A binder for this site on a YCII-related domain-containing protein from Bacillales has to solve a mixed chemical problem. Acidic and basic side chains lie beside small hydrophobic groups and exposed backbone, and any polar group that gets covered needs a partner to replace the water it loses. The binder here is a 119-residue nanobody, numbered sequentially rather than by an antibody scheme. All structures and changes in binding are computed, and none has been checked by measurement.

Target sequence: MLFMIIVKASKNSEAGNLPSQELREAMSTYNEELVKAGVRVMAKGLHPSSNGVRLSYPKPGEKPVVTDGPFSETNELIAGFILIDVKSREEAIEWAKRMPDPQGFGEGQIELRQVIEFPE

Starting nanobody: QVQLQESGGGLVQPGGSLRLSCAASGFTLSQYGVSWVRQAPGEGREWVSTIGRRIGSAFYADSVKGRFTIARDNVKNTLYLLMDSLKSDDTAVYYCARREDGSSEYKYWGQGTQVTVSS

Co-folded model of the target and the binder:
């Protein structure tokens, strides 16, 4: 079962402010544990939304509306993700619970979502 | 019963190459993350490489990146470690290992295969 651990953006991550060195080291250790357990597929951070582009499809059949960042609703934005492949939803939740605070500043939030998989 | 059996070790010169094999039985190799772990004389065990379950993402210790390649043959149910540009520091017993689901510890180990890099 494929799950995405989504790290939500924060005011500080959108401003380019990193978590403490202690938290960054804890996150590095967590990623190593995922790798050694054989459940990590991919882990990436994203640049702040100021580097982003949004395409919206308000009118069926027409070209999208293009909006440059930054985007104002930071808790609706993504700062990064980890993709994991586990045997159960319960295993995915346990891995998510083990993640250290990814943001700091009292702002950390993650969301765990199952990835839709098609038959091979 | 789960079994892992390593082979392909030997004596090589610095700069040489070897391919290690780990034959798995009692389980389907692609359903688990499976690792290579090595132990040098008088040292603790050192993680070398892991291939992830199903998708098969490959990961390496910094000490072997760019020199070692982990691979899996699902038809033969066999794990491989291609070792290139071998150094004296790579001298060790090499094990393949697997954990149980939800465990942080390797439960299943092979017997190991000796790799010796010496002039």
């Amino acid at each position: 079962m494929l799950f995405m651990i989504i790290v939500k953006a924060s005011k500080n991550s959108e401003a380019g402010n990193l978590p403490s060195q202690e938290l960054r080291e804890a996150m590095s250790t967590y990623n190593e544990e995922l790798v050694k357990a054989g459940v990590r597929v991919m882990a990436k951070g994203l640049h702040p939304s100021s580097n982003g582009v949004r395409l919206s499809y308000p009118k069926p059949g027409e070209k999208p509306v293009v909006t440059d960042g930054p985007f104002s609703e930071t808790n609706e934005l993504i700062a990064g993700f980890i993709l994991i492949d586990v045997k159960s939803r319960e295993e995915a939740i346990e891995w998510a619970k083990r993640m250290p605070d990814p943001q700091g500043f009292g702002e950390g939030q993650i969301e765990l979502r199952q990835v839709i998989e098609f038959p091979e | 019963q789960v079994q892992l059996q390593e082979s392909g070790g030997g004596l090589v010169q610095p700069g040489g190459s070897l391919r290690l094999s780990c034959a798995a039985s009692g389980f389907t190799l692609s359903q688990y993350g499976v690792s290579w772990v090595r132990q040098a004389p008088g040292e603790g065990r050192e993680w070398v490489s892991t291939i992830g379950r199903r998708i098969g993402s490959a990961f390496y210790a910094d000490s072997v990146k760019g020199r070692f390649t982990i691979a899996r043959d699902n038809v033969k149910n066999t794990l491989y470690l291609l070792m290139d540009s071998l150094k004296s520091d790579d001298t060790a017993v090499y094990y393949c290992a697997r954990r149980e689901d939800g465990s942080s510890e390797y439960k299943y180990w092979g017997q190991g295969t000796q790799v010796t890099v010496s002039s």

At the outset, the nanobody's CDR2 loop pairs Arg53 and Arg54 with target Asp85, while its Ile55 and Phe59 rest against target Leu2, Val41, Val35 and Arg40. From CDR3, Arg99 and Asp101 form salt bridges with target Glu91 and Lys87, respectively. Each step mutates the working design, meaning the best nanobody so far.

In step 1, p.Arg53Thr is predicted to lower affinity. The arginine pairs with target Asp85 and hydrogen-bonds to the target backbone at Gly38 and Val86. Threonine is short and neutral, so it probably cannot keep all of these, though the variant has no reliable modelled pose to show it. Arg53 stays.

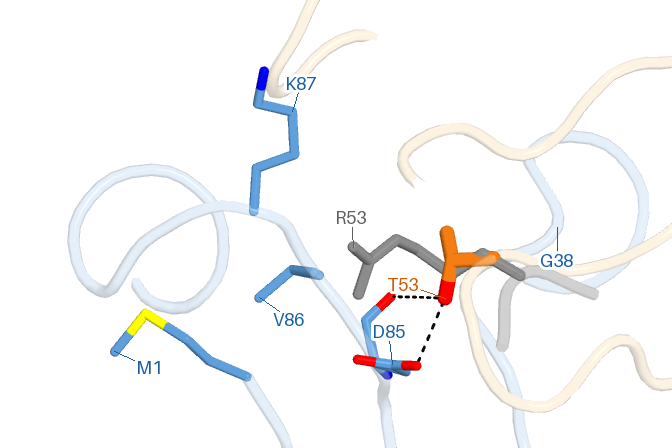
The p.Arg53Thr site near target Gly38, Asp85 and Val86, with the old side chain gray, the new one orange and target residues blue. Throughout, dashed lines are the polar contacts of just the one model drawn; the description keeps to bonds found in a majority of the models.

Step 2 combines p.Gly33Glu, p.Ser35Gln and p.Arg53Ser, and the modelled interaction loses a great deal of strength. In CDR1, Gly33 just grazes target Ala37 and Gly38, as Ser35 does target Lys36. Larger side chains may crowd that stretch while the arginine's contacts also disappear, but the variant cannot be placed with confidence and the effects cannot be separated. None is kept.

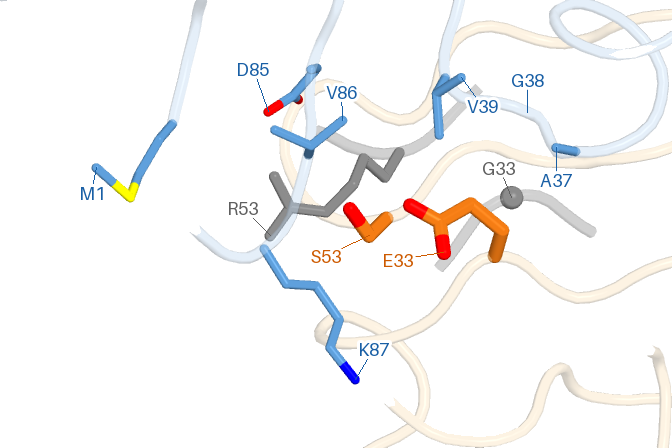
Mutations p.Arg53Ser and p.Gly33Glu beside target Ala37, Gly38 and Asp85.

Step 3, with p.Tyr32Trp, p.Gly52Tyr and p.Arg54Asn, is expected to bind far less tightly and is set aside. CDR1 Tyr32 ordinarily hydrogen-bonds to target Lys87, CDR2 Gly52 skims target Gly38, and Arg54 bridges target Asp85 and Glu117. With no dependable pose, a clash at position 52 and lost charge pairing at 54 remain plausible guesses.

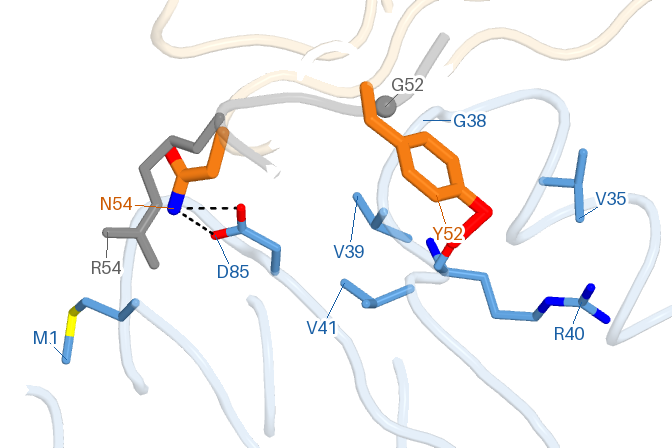
Mutations p.Gly52Tyr and p.Arg54Asn with target Gly38, Val39 and Asp85.

In step 4, p.Tyr32Gln is predicted to preserve affinity. Tyrosine's packing and hydrogen bond with target Lys87 shrink to a glancing contact, while binder Arg53 switches its salt bridge from target Asp85 to Glu91. The ring seems dispensable, perhaps because its neighbours adjust. With nothing gained, Tyr32 is retained.

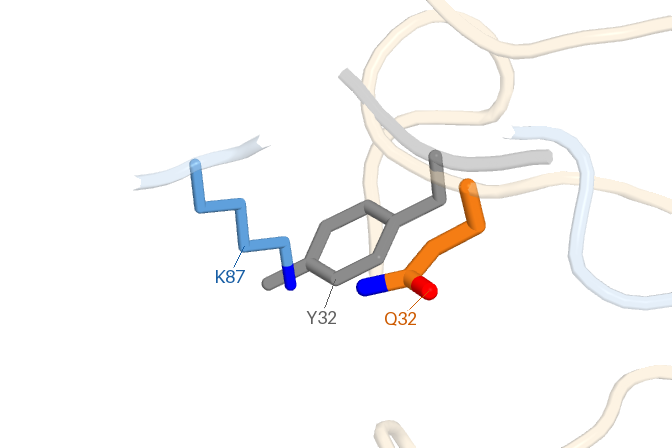
Mutation p.Tyr32Gln next to target Lys87.

With p.Asp101Glu in step 5, the computed interaction keeps about the same strength. The longer acid still lies against target Lys87, but trades that salt bridge for a hydrogen bond to target Ser88 and approaches the like-charged Glu91. These changes may roughly cancel, and the working design keeps Asp101.

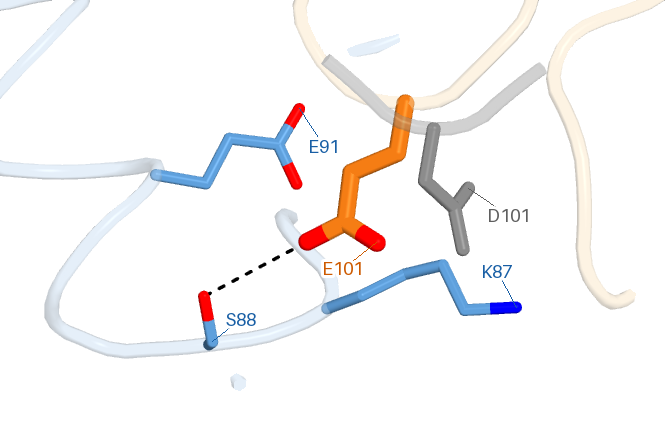
Mutation p.Asp101Glu among target Lys87, Ser88 and Glu91.

Taken alone, p.Arg54Lys in step 6 is expected to bind less tightly, so it is dropped. Lysine keeps the positive charge, but arginine's broad guanidinium group is probably better at engaging target Asp85 and Glu117 together. That is an inference, since the lysine variant's placement is uncertain.

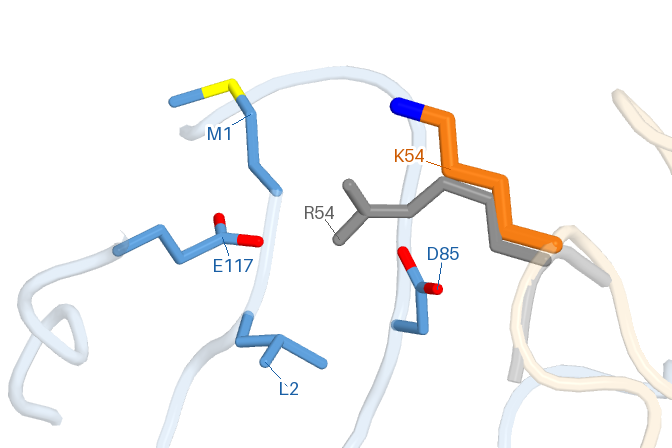
Mutation p.Arg54Lys near target Asp85 and Glu117.

Step 7 brings p.Tyr32Val, p.Ile55Val and p.Ser57Lys, a set predicted to lower affinity. No trustworthy pose emerges. Valine at 55 offers less surface to target Leu2 and Val41, and lysine replaces a CDR2 serine bonded to the backbone of target Val41, possibly bringing positive charge near target Arg40. Any of the three could contribute, and none carries forward.

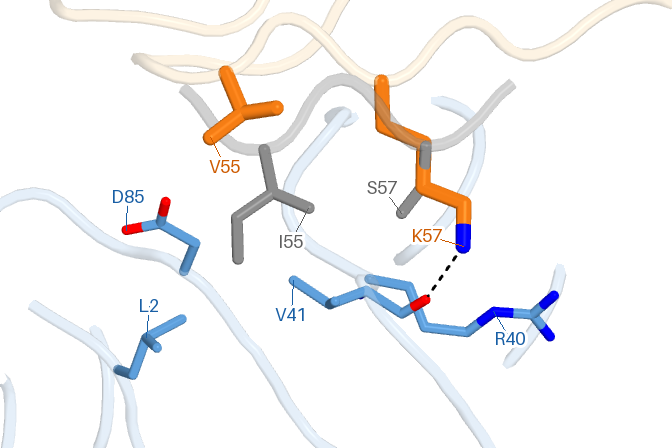
Mutations p.Ser57Lys and p.Ile55Val with target Leu2, Arg40 and Val41.

Step 8 brings p.Arg53Gly, p.Ser57Ile and p.Phe59Tyr, and the modelled interaction gains strength. Ile57 packs against target Val41 in place of serine's hydrogen bond. Tyr59 stays on target Val35 and adds a hydrogen bond to the backbone of target Arg40. Gly53 gives up the arginine's contacts with target Asp85 and Val86, so the gains at 57 and 59 plausibly outweigh a loss there, although no mutation is isolated. All three enter the working design.

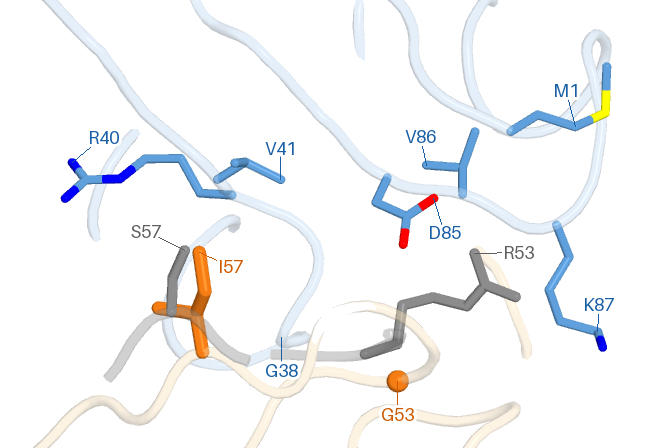
Mutations p.Arg53Gly and p.Ser57Ile with target Gly38, Val41 and Asp85.

The step 9 variant, p.Gln31Asn with p.Gly33Asp, is expected to bind much less tightly and is discarded. Binder Gln31 only brushes target Lys87, and Gly33 lies by target Ala37 and Gly38. The new pose is unresolved, but both variants with an acid at 33 fare badly, suggesting little room for a charged side chain against that backbone.

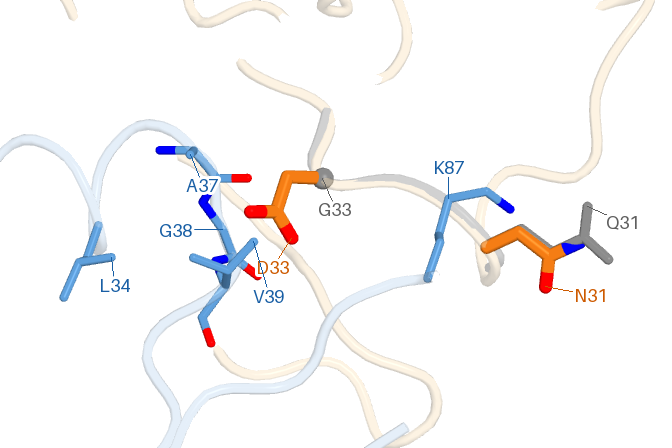
Mutations p.Gly33Asp and p.Gln31Asn, laid onto the earlier design's pose, near target Ala37, Gly38 and Lys87.

In step 10, p.Gly52Ala is computed to lower affinity. The added methyl turns a faint contact with target Gly38 into direct packing, yet more contact does not help. The loop may need glycine's small size or backbone freedom to seat properly, and Gly52 remains.

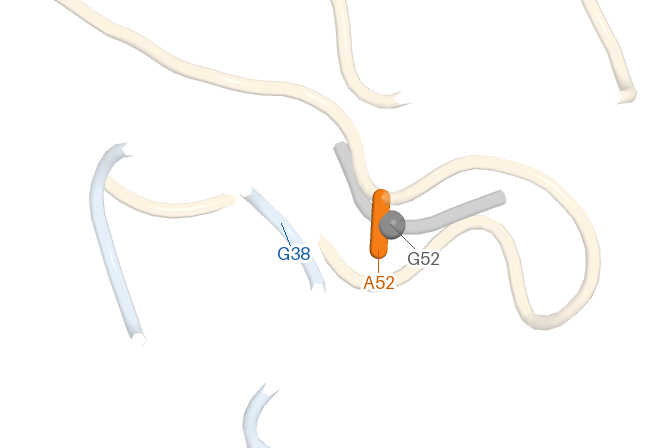
Mutation p.Gly52Ala beside target Gly38.

With p.Arg54Asn, p.Asp101Leu and p.Gly102Asp in step 11, the predicted interaction weakens sharply. Beforehand, Arg54 pairs with its two target acids, Asp101 lies against target Lys87 and Glu91, and the backbone of CDR3 Gly102 bonds to target Glu91 and Arg98. The variant has no convincing pose. Losing Arg54 is a likely contributor, given step 6, but the CDR3 mutations may also cost something. The set is rejected.

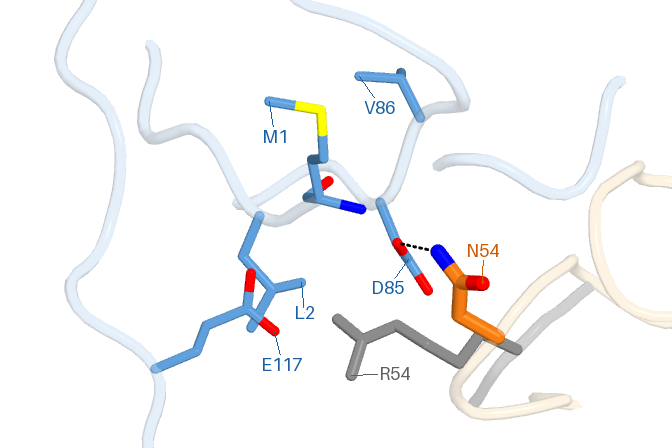
Mutation p.Arg54Asn near target Leu2, Asp85 and Glu117.

On its own, p.Asp101Phe in step 12 is expected to bind less tightly. The ring packs against target Glu90 and Glu91 and leaves target Lys87, while binder Gly102 loses its backbone bond to Glu91. Removing a like-charge contact is apparently not enough to justify a hydrophobic ring among charged groups. Asp101 stays.

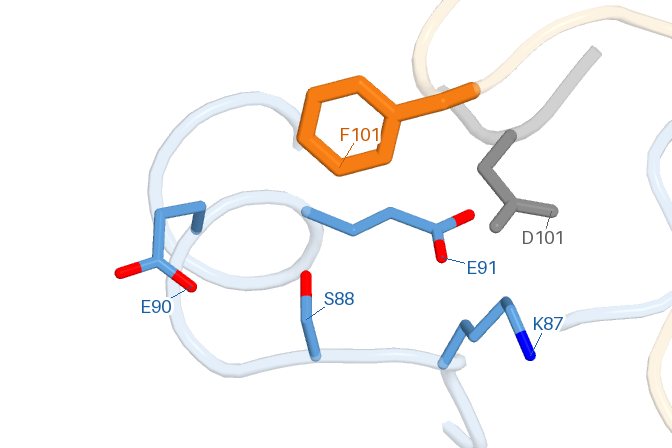
Mutation p.Asp101Phe among target Lys87, Glu90 and Glu91.

Step 13 pairs p.Ile57Val with p.Arg99Trp and is predicted to enhance affinity. Valine preserves the contact with target Val41. Arg99, which by now pairs with target Glu33, gives way to an indole lying across target Glu33, Lys36 and Ala37, whose aliphatic portions plausibly suit a flat ring. Binder Asp101 also regains its salt bridge to target Lys87, and the backbone of binder Ser103 bonds to target Arg98. Both mutations are carried forward, with the credit undivided.

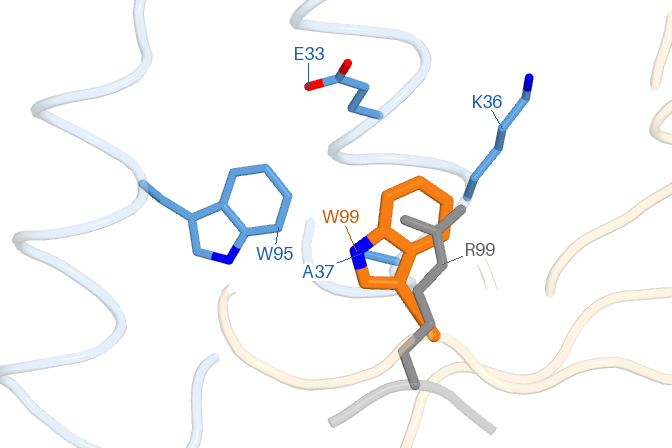
Mutation p.Arg99Trp with target Glu33, Lys36 and Ala37.

With p.Gly53Arg in step 14, the modelled interaction gains strength over the working design. Glycine offers only a backbone hydrogen bond to target Gly38. Arginine keeps it, bonds to the backbone of target Ala37, covers target Gly38 and Val39, and forms a salt bridge with target Glu91. These gains seem to outweigh having the target's positive Lys87 nearby. Binder Gly33 also gains a backbone bond to target Ala37, and Arg53 is adopted.

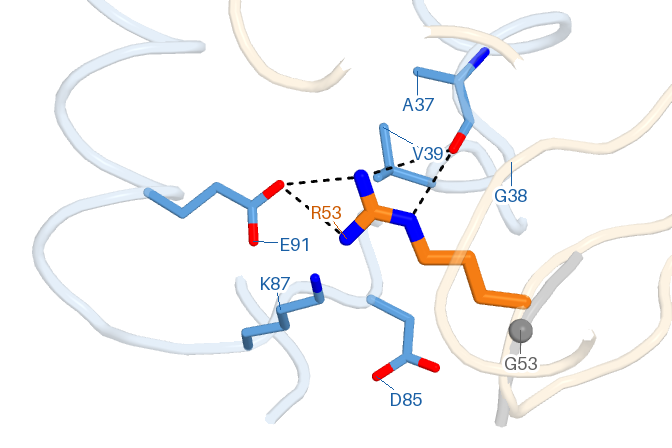
Mutation p.Gly53Arg among target Ala37, Gly38, Val39 and Glu91.

Taken alone, p.Thr50Arg in step 15 is expected to bind far less tightly. Both residues at this CDR2 position lie against target Val35 and Lys36, so the direct contacts do not explain the drop. Binder Trp47 and Tyr59 lose packing with target Lys36 and Arg40, respectively, hinting that the bulky cation disturbs its neighbours. Thr50 is kept.

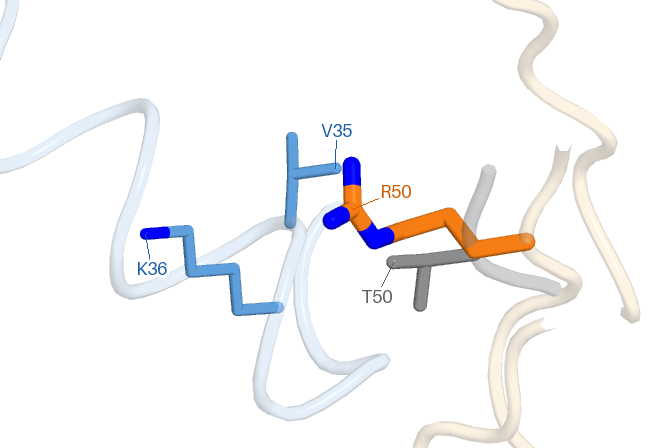
Mutation p.Thr50Arg beside target Val35 and Lys36.

Step 16, combining p.Arg53Asn, p.Ile55Leu and p.Ser103Lys, is predicted to lower affinity. Asn53 retains the bonds to the target backbone but lacks the salt bridge to target Glu91. Leu55 holds target Val41 while losing Leu2 and Asp85, and Lys103 has no steady partner where serine's backbone met target Arg98. The cost may be spread over all three, and the working design is unchanged.

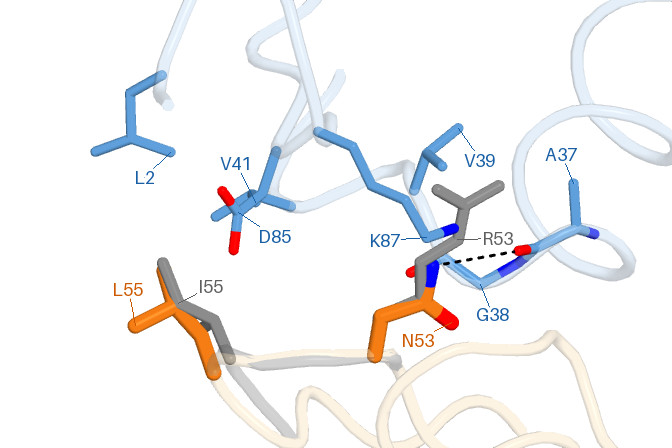
Mutations p.Arg53Asn and p.Ile55Leu with target Leu2, Gly38 and Val41.

With p.Ile51Leu, p.Val57Ala and p.Tyr59Gln in step 17, the computed interaction loses strength. Binder position 51 hardly meets target Gly38 either way. Ala57 scarcely reaches target Val41, and Gln59 still contacts target Val35 and hydrogen-bonds to target Arg40 but no longer packs against it. Thinner coverage of this patch is a reasonable explanation, and none of the three is adopted.

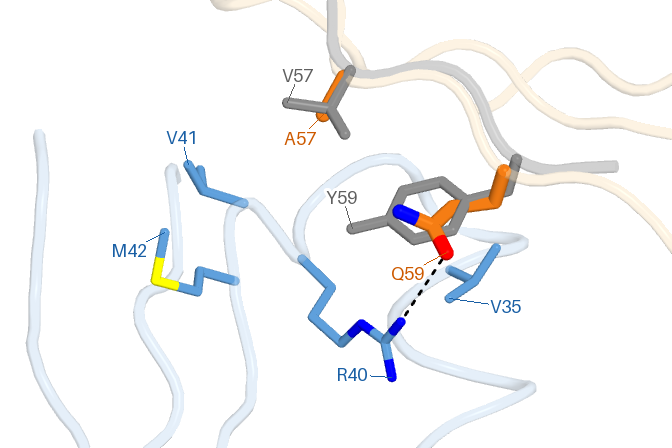
Mutations p.Tyr59Gln and p.Val57Ala near target Val35, Arg40 and Val41.

The step 18 variant, p.Trp99Arg with p.Ser103Gly, is expected to bind far less tightly and is not kept. Arg99 forms a salt bridge with target Glu33 and still touches target Lys36 and Ala37, while Gly103 loses the bond to target Arg98. Binder Gly33 and Arg53 also lose their hydrogen bonds to target Ala37. Together with step 13, this suggests that tryptophan helps seat the neighbouring loops, though neither step tests it alone.

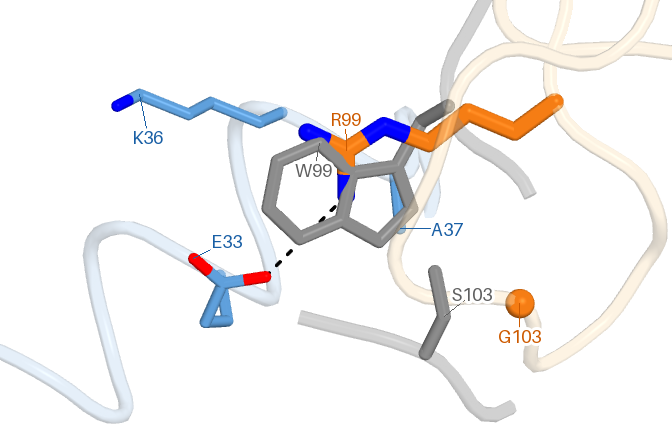
Mutations p.Trp99Arg and p.Ser103Gly with target Glu33, Lys36 and Ala37.

The best design overall is the one from step 14, which differs from the start by p.Ser57Val, p.Phe59Tyr and p.Arg99Trp. It is predicted to bind far better than the starting nanobody, and its interface is modelled with confidence.

Final nanobody: QVQLQESGGGLVQPGGSLRLSCAASGFTLSQYGVSWVRQAPGEGREWVSTIGRRIGVAYYADSVKGRFTIARDNVKNTLYLLMDSLKSDDTAVYYCARWEDGSSEYKYWGQGTQVTVSS

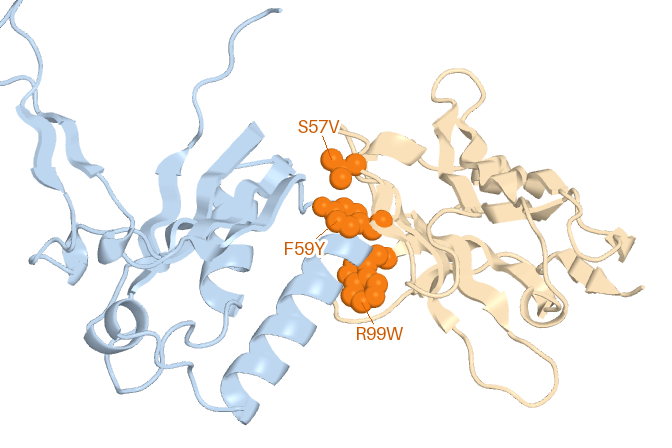
The whole final complex, with the target pale blue, the binder pale orange and the side chains that differ from the start as orange spheres.

For this target, the predictions favor arginines at binder positions 53 and 54, the first gripping the target backbone around Gly38 and reaching Glu91, the second spanning target Asp85 and Glu117. They favor branched hydrophobic residues at 55 and 57 over target Leu2 and Val41, a tyrosine at 59 that both packs and hydrogen-bonds, and tryptophan at 99 against the target helix carrying Glu33, Lys36 and Ala37. Those four preferences rest on combined mutations and are correspondingly less certain. An acid suits binder position 101 near target Lys87, while position 32 tolerates glutamine in the starting background.

The predictions disfavor added bulk where the nanobody approaches the target's Val35 to Gly38 stretch, so binder Gly33, Thr50 and Gly52 are best left small and uncharged. They also argue against lysine as a stand-in for Arg54, phenylalanine at 101, and trimming the side chains that cover target Val41 and Arg40.